The target, a bacterial type 11 methyltransferase: MNNLPLLDNNWNTDLYEDKHAFVWQYGENLLKVLNPKLGESILDLGCGTGQLTEKIAQAGAEVTGIDRASSMIETARQNYPHLRFDVADARDFQVLKPLDAVFSNAVLHWIKEADAAIASIHQALKPGGRFVAEFGGKGNIQAIVTALYSALEAIAISPQALNPWYFPSIGEYATLLEQQGFDVTYATLFARPTPLTEGEAGMANWLEMFADVFLAGLSADQKIQIIRTVEEHLLPTLYQQGNWTADYRRIRIVAIKL

The starting binder, a nanobody (VHH) of 123 residues: QVQLVESGGGVVQPGRSLRLSCAASGFLFRIAGMGWYRQAPGKQRELVASITGYSDTTNYADSVKGRFTISRDNSKNTMYLQMNSLKPEDTAVYYCARRLERHQEGEPAKPYWGQGTQVTVSS

Predicted starting complex, target first:
């Protein structure tokens, strides 16, 4: 077991390291589905800090990234000064020329106005252009949502109106796409349990970062108490060997503009 | 508003010590994963040390193991980096940061960096 030639000794047989490699492969698998070609015009919708935009550009595509968060775009421009990034809203954006593809990873579940986003995407594409996306679908983070709802209801907060997420089924999303002039050629809905970092505090950090809208009206003491209640509910199912897991479930689609 | 303010940098001779402080506000400090990063001239910013919330589990870059110690005081919302046995290659601007979680839900909207404090190790 000693002296593995290509690996740091910290890697020997550690299941935790395998889980992290698995996470990287998922992001690259959507890029394989996109299959960008030399000379294609492609939009990265919800590009964040630009990492996938750069990979699309490396395939020889003319790619632009957009994100509604100006801080993300500022960082993306710093990271990749040779690429084009713009601040824009997925629900209402314009492009200079029709696109061969629109790519979106891990963004669309934040946009409840799915029809508006689909309409903007449809308008941006050439006839025969492709829309390729993956995001949270039906049942995504259901254990986390259930625990969070229970904790908030126990202090007389109605969580339904605070929920910022859109997690459609295949049928729901494909119907919206077809109603707006797309031919849906591929759809899947699958579980992707994902280990969190930060050890024992992984779920707490996840909640403060991504479920903030549920917590924003609370005092610091109330936030901590809600977080601890959620952790207690999730401990038997999402905590193992010092680490938390998010119970992600993803929808992946390919649709062609008719 | 998230604020992170570093202090304690300076010019020191090789072999000497410095202690950096990071005063934090605007988030739940006790649960936060925190880190010290550094950027030498012409190089990318790199993680030096990190500490988790709750259990204070630490991790260190190989280049500083045994010499640097990260710690936190949740009552003061302050993180520290004790830097012993300093070497010229430790010369950099040191940044306090709340660590960003990379998850399948996308990236957090706001990176949390301090302004940085200069550490110079020279004879």
């Amino acid at each position: 077991m000693n002296n593995l030639p290509l690996l740091d000794n910290n890697w020997n047989t550690d299941l935790y390291e395998d889980k992290h490699a698995f996470v990287w492969q998922y992001g690259e698998n959507l890029l394989k589905v996109l299959n960008p070609k030399l000379g294609e015009s492609i939009l990265d919708l919800g590009c964040g800090t630009g990492q996938l935009t750069e990979k699309i550009a490396q395939a020889g595509a003319e790619v632009t990234g957009i994100d509604r968060a100006s801080s993300m775009i500022e960082t993306a421009r710093q990271n990749y000064p040779h690429l084009r990034f713009d601040v824009a809203d997925a629900r209402d954006f314009q492009v200079l020329k029709p696109l061969d593809a629109v790519f979106s990873n891990a963004v669309l579940h934040w946009i409840k106005e799915a029809d508006a986003a689909i309409a903007s995407i449809h308008q941006a594409l050439k006839p025969g252009g492709r829309f390729v996306a993956e995001f949270g679908g039906k049942g995504n983070i259901q254990a986390i949502v259930t625990a969070l709802y229970s904790a908030l209801e126990a202090i007389a907060i109605s969580p339904q109106a605070l929920n910022p997420w859109y997690f459609p089924s295949i049928g729901e999303y494909a119907t919206l796409l077809e109603q707006q002039g797309f031919d849906v050629t591929y759809a899947t809905l699958f579980a992707r349990p994902t280990p969190l970092t930060e050890g024992e505090a992984g779920m707490a950090n996840w909640l403060e970062m991504f479920a903030d809208v549920f917590l924003a009206g609370l005092s610091a003491d109330q936030k901590i108490q809600i977080i601890r209640t959620v952790e207690e509910h999730l401990l038997p199912t999402l905590y193992q060997q010092g680490n938390w897991t998010a119970d992600y479930r993803r929808i992946r689609i390919v649709a062609i503009k008719l | 508003q998230v604020q992170l303010v570093e202090s304690g940098g300076g010019v020191v001779q090789p072999g000497r010590s410095l202690r950096l402080s990071c005063a934090a506000s605007g988030f739940l400090f006790r649960i936060a994963g925190m880190g010290w990063y550094r950027q030498a001239p012409g190089k990318q910013r790199e993680l030096v040390a990190s500490i988790t919330g709750y259990s204070d589990t630490t991790n260190y870059a190989d280049s500083v193991k045994g010499r640097f110690t990260i710690s936190r005081d949740n009552s003061k919302n302050t993180m520290y980096l004790q830097m012993n046995s300093l070497k010229p290659e430790d010369t950099a601007v040191y940044y306090c940061a709340r660590r960003l979680e990379r998850h399948q839900e996308g990236e957090p909207a706001k990176p949390y960096w301090g302004q940085g404090t200069q550490v110079t190790v020279s004879s």

The site centres on a helical surface of the target that includes Ala204, Asn205, Glu208, Ile224 and Glu231, together with a nearby loop carrying Thr197 and Glu198. The binder's CDR1 and CDR2 loops lie against the helices, while CDR3 reaches toward target Met209, Phe210 and Tyr248. Residues are numbered sequentially along each chain, not by an antibody scheme. All structures and outcomes here come from computation, and none from measurement. Each trial mutates the parent, meaning the best design so far.

Is complex formation with the target favoured or disfavoured by p.Tyr54Lys, in CDR2?

Prediction: Strongly disfavoured. In the parent, Tyr54 rests against target Glu200, Ala201, Ala204 and Glu231, and hydrogen bonds to Glu231. Lysine might seem to suit those acidic neighbours, but it lacks the broad ring that probably anchors this loop. The variant cannot be placed reliably, so its contacts are unknown. Tyr54 stays.

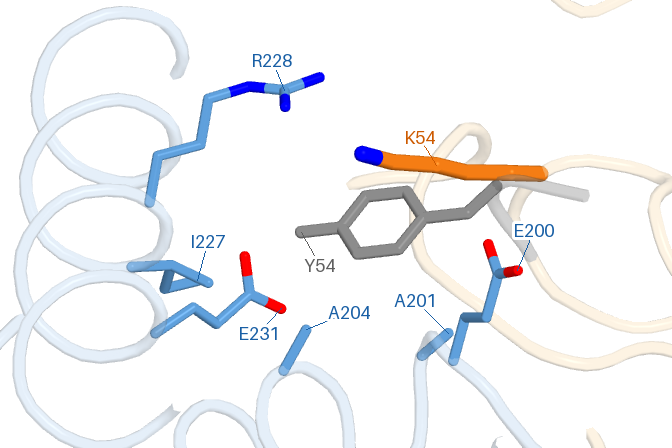
The p.Tyr54Lys variant is laid onto the parent's pose, with the old side chain gray, the new one orange and target residues including Glu200, Ala204 and Glu231 blue. Only one of the repeated predictions is pictured each time, with dashes for its possible hydrogen bonds; the description keeps to bonds found in a majority of the models.

How does the p.Glu101Gln variant, altered in CDR3, bind compared with the parent?

Prediction: It binds more tightly. Glu101 hydrogen bonds to target Thr197 and touches Met209. In a shifted pose, Gln101 keeps both contacts, nestles against Leu196, Trp206 and Phe210, and adds hydrogen bonds to the backbone of Thr197 and Gly202. This largely hydrophobic pocket probably accepts a neutral amide more readily than a charged carboxylate. The variant becomes the parent.

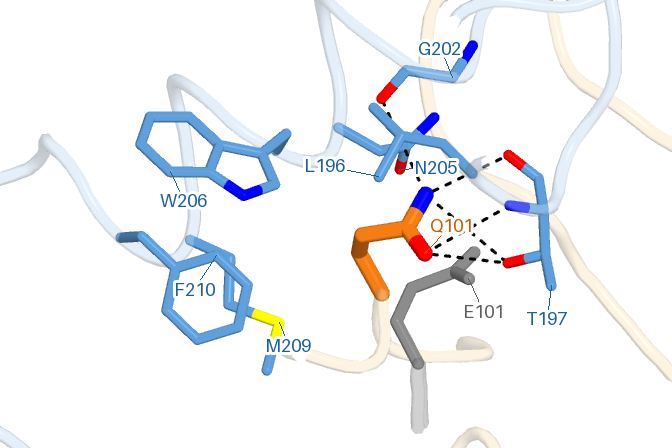
The p.Glu101Gln site is shown with target Leu196, Thr197, Gly202, Trp206, Met209 and Phe210.

Would p.Tyr54Glu likely compromise the binder's hold on the target?

Prediction: Yes, and severely. No trustworthy pose emerges, so any explanation rests on the parent. The mutation removes the ring lying on target Ala201 and Ala204, and would bring a negative charge near Glu200 and Glu231. Since lysine also fares badly, losing the tyrosine probably matters more than the sign of the charge. The parent is kept.

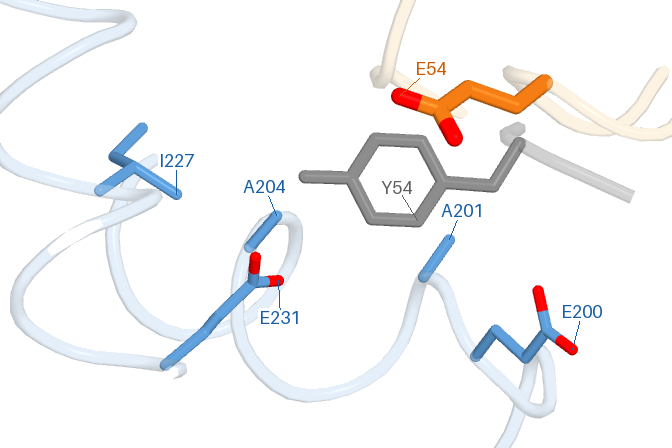
The p.Tyr54Glu site is shown with target Glu200, Ala201, Ala204 and Glu231.

Does the p.Gln104Tyr variant, in CDR3, gain or lose affinity relative to the parent?

Prediction: Neither; affinity is roughly conserved. Gln104 only grazes target Ala106, Thr194, Tyr248 and Arg250. With the pose adjusted, tyrosine lies against Val23, Tyr248 and Arg250 and hydrogen bonds to Arg250, while binder Gly106 gains a backbone hydrogen bond with target Ala106. The contacts do not explain why these additions bring no benefit. Gln104 stays.

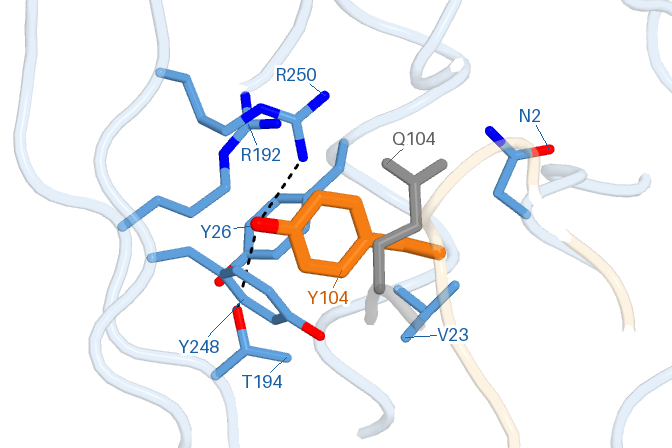
The p.Gln104Tyr site is shown with target Val23, Thr194, Tyr248 and Arg250.

If you tried p.Gln101Pro, what outcome for binding would you anticipate?

Prediction: Essentially no change. Proline gives up glutamine's hydrogen bonds and touches target Asn205 and Met209. As the binder resettles, its Gln104 gains hydrogen bonds to target Thr194 and Tyr248, and its Glu105 to target His109. These may offset the loss, and proline, like glutamine, brings no charge to the pocket. The parent keeps Gln101.

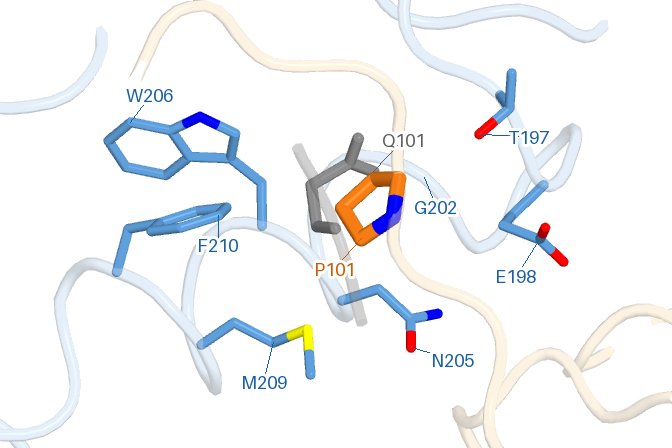
The p.Gln101Pro site is shown with target Thr197, Asn205 and Met209.

How does p.Gln101Trp alter the interaction between binder and target?

Prediction: The interaction is diminished. Tryptophan still meets target Leu196, Thr197, Met209 and Phe210, but loses the contact with Trp206 and the hydrogen bonds to Thr197 and Gly202. The pose moves, bringing binder Ala109 onto target Met209 and taking binder Thr52 off target Glu198. Because proline is tolerated without those hydrogen bonds, the indole's bulk is a plausible cause. The mutation is dropped.

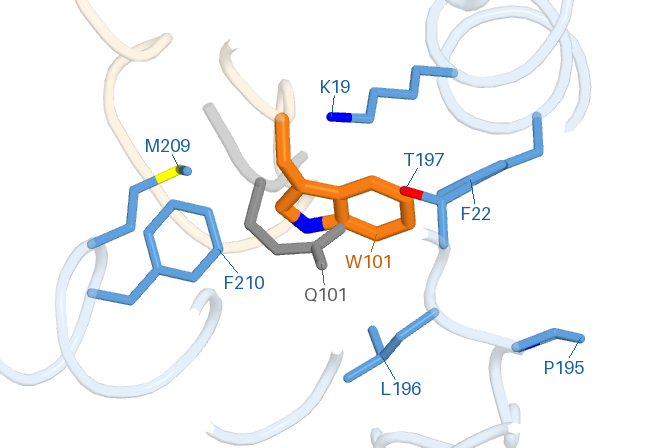
The p.Gln101Trp site is shown with target Leu196, Thr197, Met209 and Phe210.

Does p.Leu28Gly, in CDR1, favour or disfavour formation of the complex?

Prediction: It disfavours it greatly. Leu28 sits against target Glu208, Ala220 and Lys223, and its backbone hydrogen bonds to Glu208. The variant has no dependable pose, but glycine presumably leaves this helical patch uncovered and makes the loop more flexible. Leu28 stays.

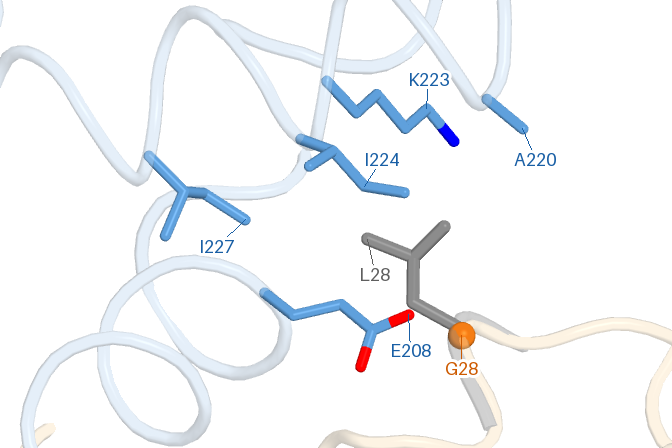
The p.Leu28Gly variant is laid onto the parent's pose beside target Glu208, Ala220, Lys223 and Ile224.

How does the p.Lys110Arg variant, in CDR3, compare with the parent in binding?

Prediction: It binds about as the parent does. Lys110 only brushes target Met72, and in the altered pose arginine finds no lasting partner. Exchanging one positive side chain for another at the fringe of the interface apparently matters little. The parent is unchanged.

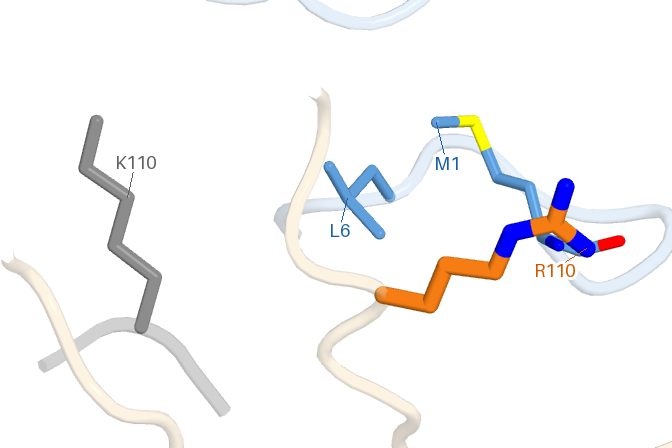
For p.Lys110Arg, the parent is laid onto the new pose, with target Met1 and Leu6 drawn.

Would p.Pro111Ala, near the end of CDR3, be likely to weaken the binder's hold?

Prediction: Unlikely; the hold would probably tighten. Pro111 has no persistent contact with the target, and after a change in pose Ala111 only just reaches target Leu15. So light a touch hardly explains the gain. Releasing proline's backbone constraint may let the loop settle more comfortably. The new parent carries p.Glu101Gln + p.Pro111Ala.

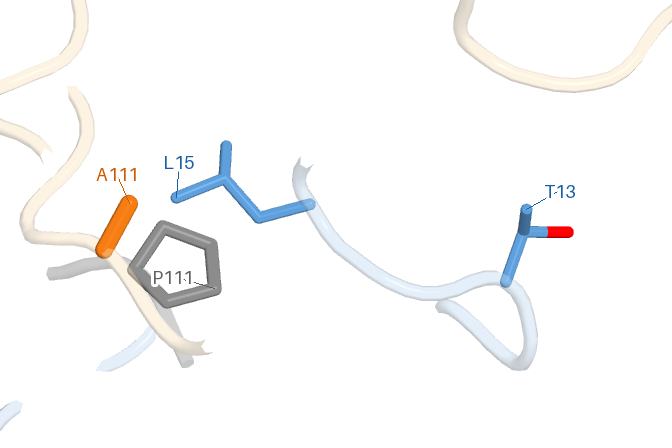
The p.Pro111Ala site is shown with target Thr13 and Leu15.

Does the p.Arg30Ile variant, in CDR1, gain or lose affinity for the target?

Prediction: It gains affinity. Both side chains lean on target Ile224, so the partner is the same although the pose shifts. A compact, branched hydrocarbon may suit that nonpolar residue better than a flexible, charged arginine does. The mutation is carried forward, giving the parent p.Arg30Ile + p.Glu101Gln + p.Pro111Ala.

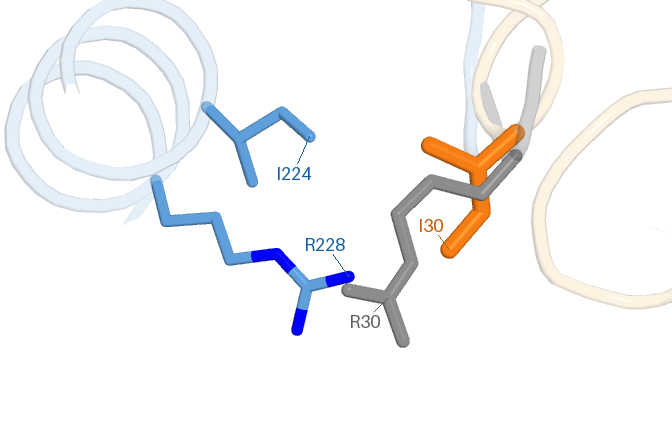
The p.Arg30Ile site is shown with target Ile224 and Arg228.

What would you anticipate for binding if you tried p.Arg102Tyr in CDR3?

Prediction: A decline. Arg102 hydrogen bonds to the backbone of target Pro195, whereas tyrosine lies against Val23. The binder moves, and its Thr52, Leu100 and Gln101 lose their contacts with target Glu198, Met209 and Leu196, respectively. The arginine's hydrogen bond may therefore help position its neighbours. Arg102 stays.

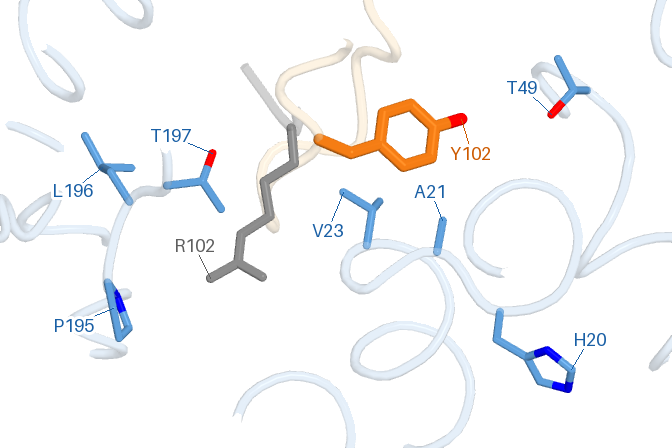
The p.Arg102Tyr site is shown with target Val23, Pro195 and Leu196.

What does p.Tyr112Arg, at the end of CDR3, do to the interaction?

Prediction: It diminishes it. Tyr112 rests on target Asn10, while arginine makes no stable contact. In the shifted pose, binder Ala109 also leaves target Tyr16, although binder Gln101 picks up Met209. The ring probably helps seat this part of CDR3 against the target's N-terminal loop. The parent is kept.

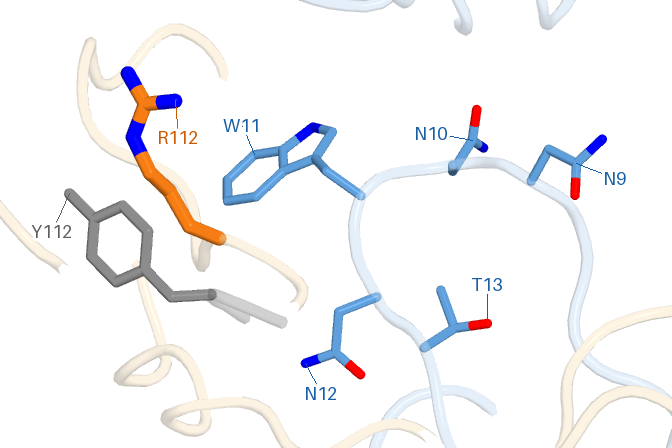
The p.Tyr112Arg site is shown with target Asn10, Trp11 and Asn12.

Is complex formation favoured or disfavoured by p.Leu28Ile?

Prediction: Neither; formation is essentially unaffected. Isoleucine preserves the backbone hydrogen bond to target Glu208 and the packing against Glu208, Lys223 and Ile224. It loses Ala220, and binder Glu105 slips off target Tyr26 as the pose changes. Set beside the glycine trial, this suggests that hydrophobic bulk matters here more than exact branching. The parent retains Leu28.

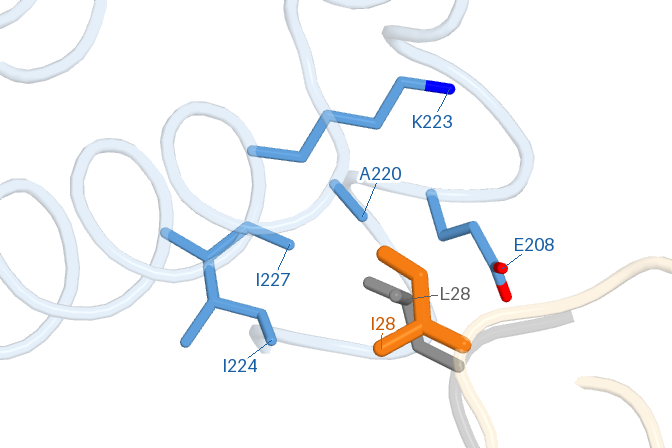
The p.Leu28Ile site is shown with target Glu208, Ala220, Lys223 and Ile224.

How does the p.Tyr54Arg variant bind compared with the parent?

Prediction: It binds more weakly. In this parent, Tyr54 spans target Glu200, Ala201, Ala204, Arg228 and Glu231. Arginine forms a salt bridge with Glu231, but packs only against Ala201 and lies near the like charge of Arg228. Binder Ser55 and Arg99 gain packing against target Glu200 and Glu198, while binder Arg98 loses its hydrogen bond to target Asn205 and binder Ala109 leaves target Tyr16. The salt bridge apparently cannot replace the ring's broad fit. Tyr54 stays.

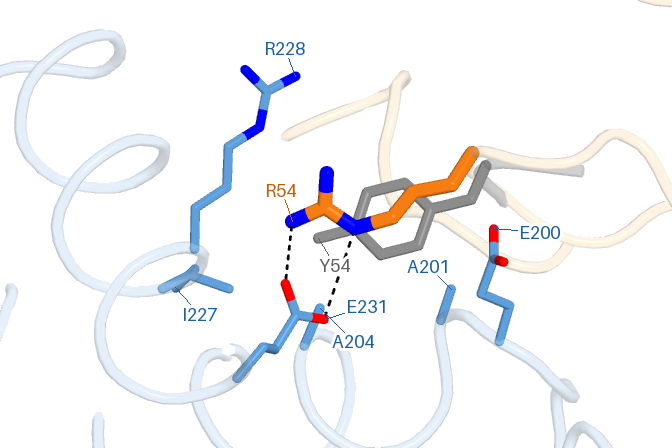
The p.Tyr54Arg site is shown with target Ala201, Arg228 and Glu231.

The best design overall is p.Arg30Ile + p.Glu101Gln + p.Pro111Ala, predicted to bind far better than the start: QVQLVESGGGVVQPGRSLRLSCAASGFLFIIAGMGWYRQAPGKQRELVASITGYSDTTNYADSVKGRFTISRDNSKNTMYLQMNSLKPEDTAVYYCARRLQRHQEGEPAKAYWGQGTQVTVSS

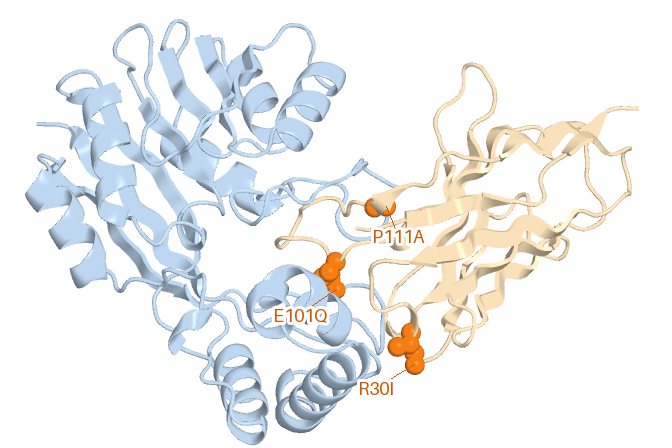
The whole final complex is shown with the target pale blue, the binder pale orange and the side chains of Ile30, Gln101 and Ala111 as orange spheres.

Against this target's helices, the predictions favour a substantial aliphatic side chain at binder position 28, either leucine or isoleucine, and isoleucine over arginine at position 30, beside target Ile224. At position 54 they favour tyrosine, which covers target Ala201 and Ala204 while hydrogen bonding to Glu231.

In CDR3, they favour an uncharged residue of modest size at position 101, with glutamine and proline faring alike. They also prefer Arg102 for reaching the target backbone, alanine over proline at 111, and Tyr112 against target Asn10. Binder Arg98 and Arg99 form modelled salt bridges with target Glu208 and Glu198, though no trial tests them, and the mutations tried at 104 and 110 make little difference. The choices to avoid, on these predictions, are glycine at 28, a charged residue at 54, glutamate or tryptophan at 101, tyrosine at 102 and arginine at 112.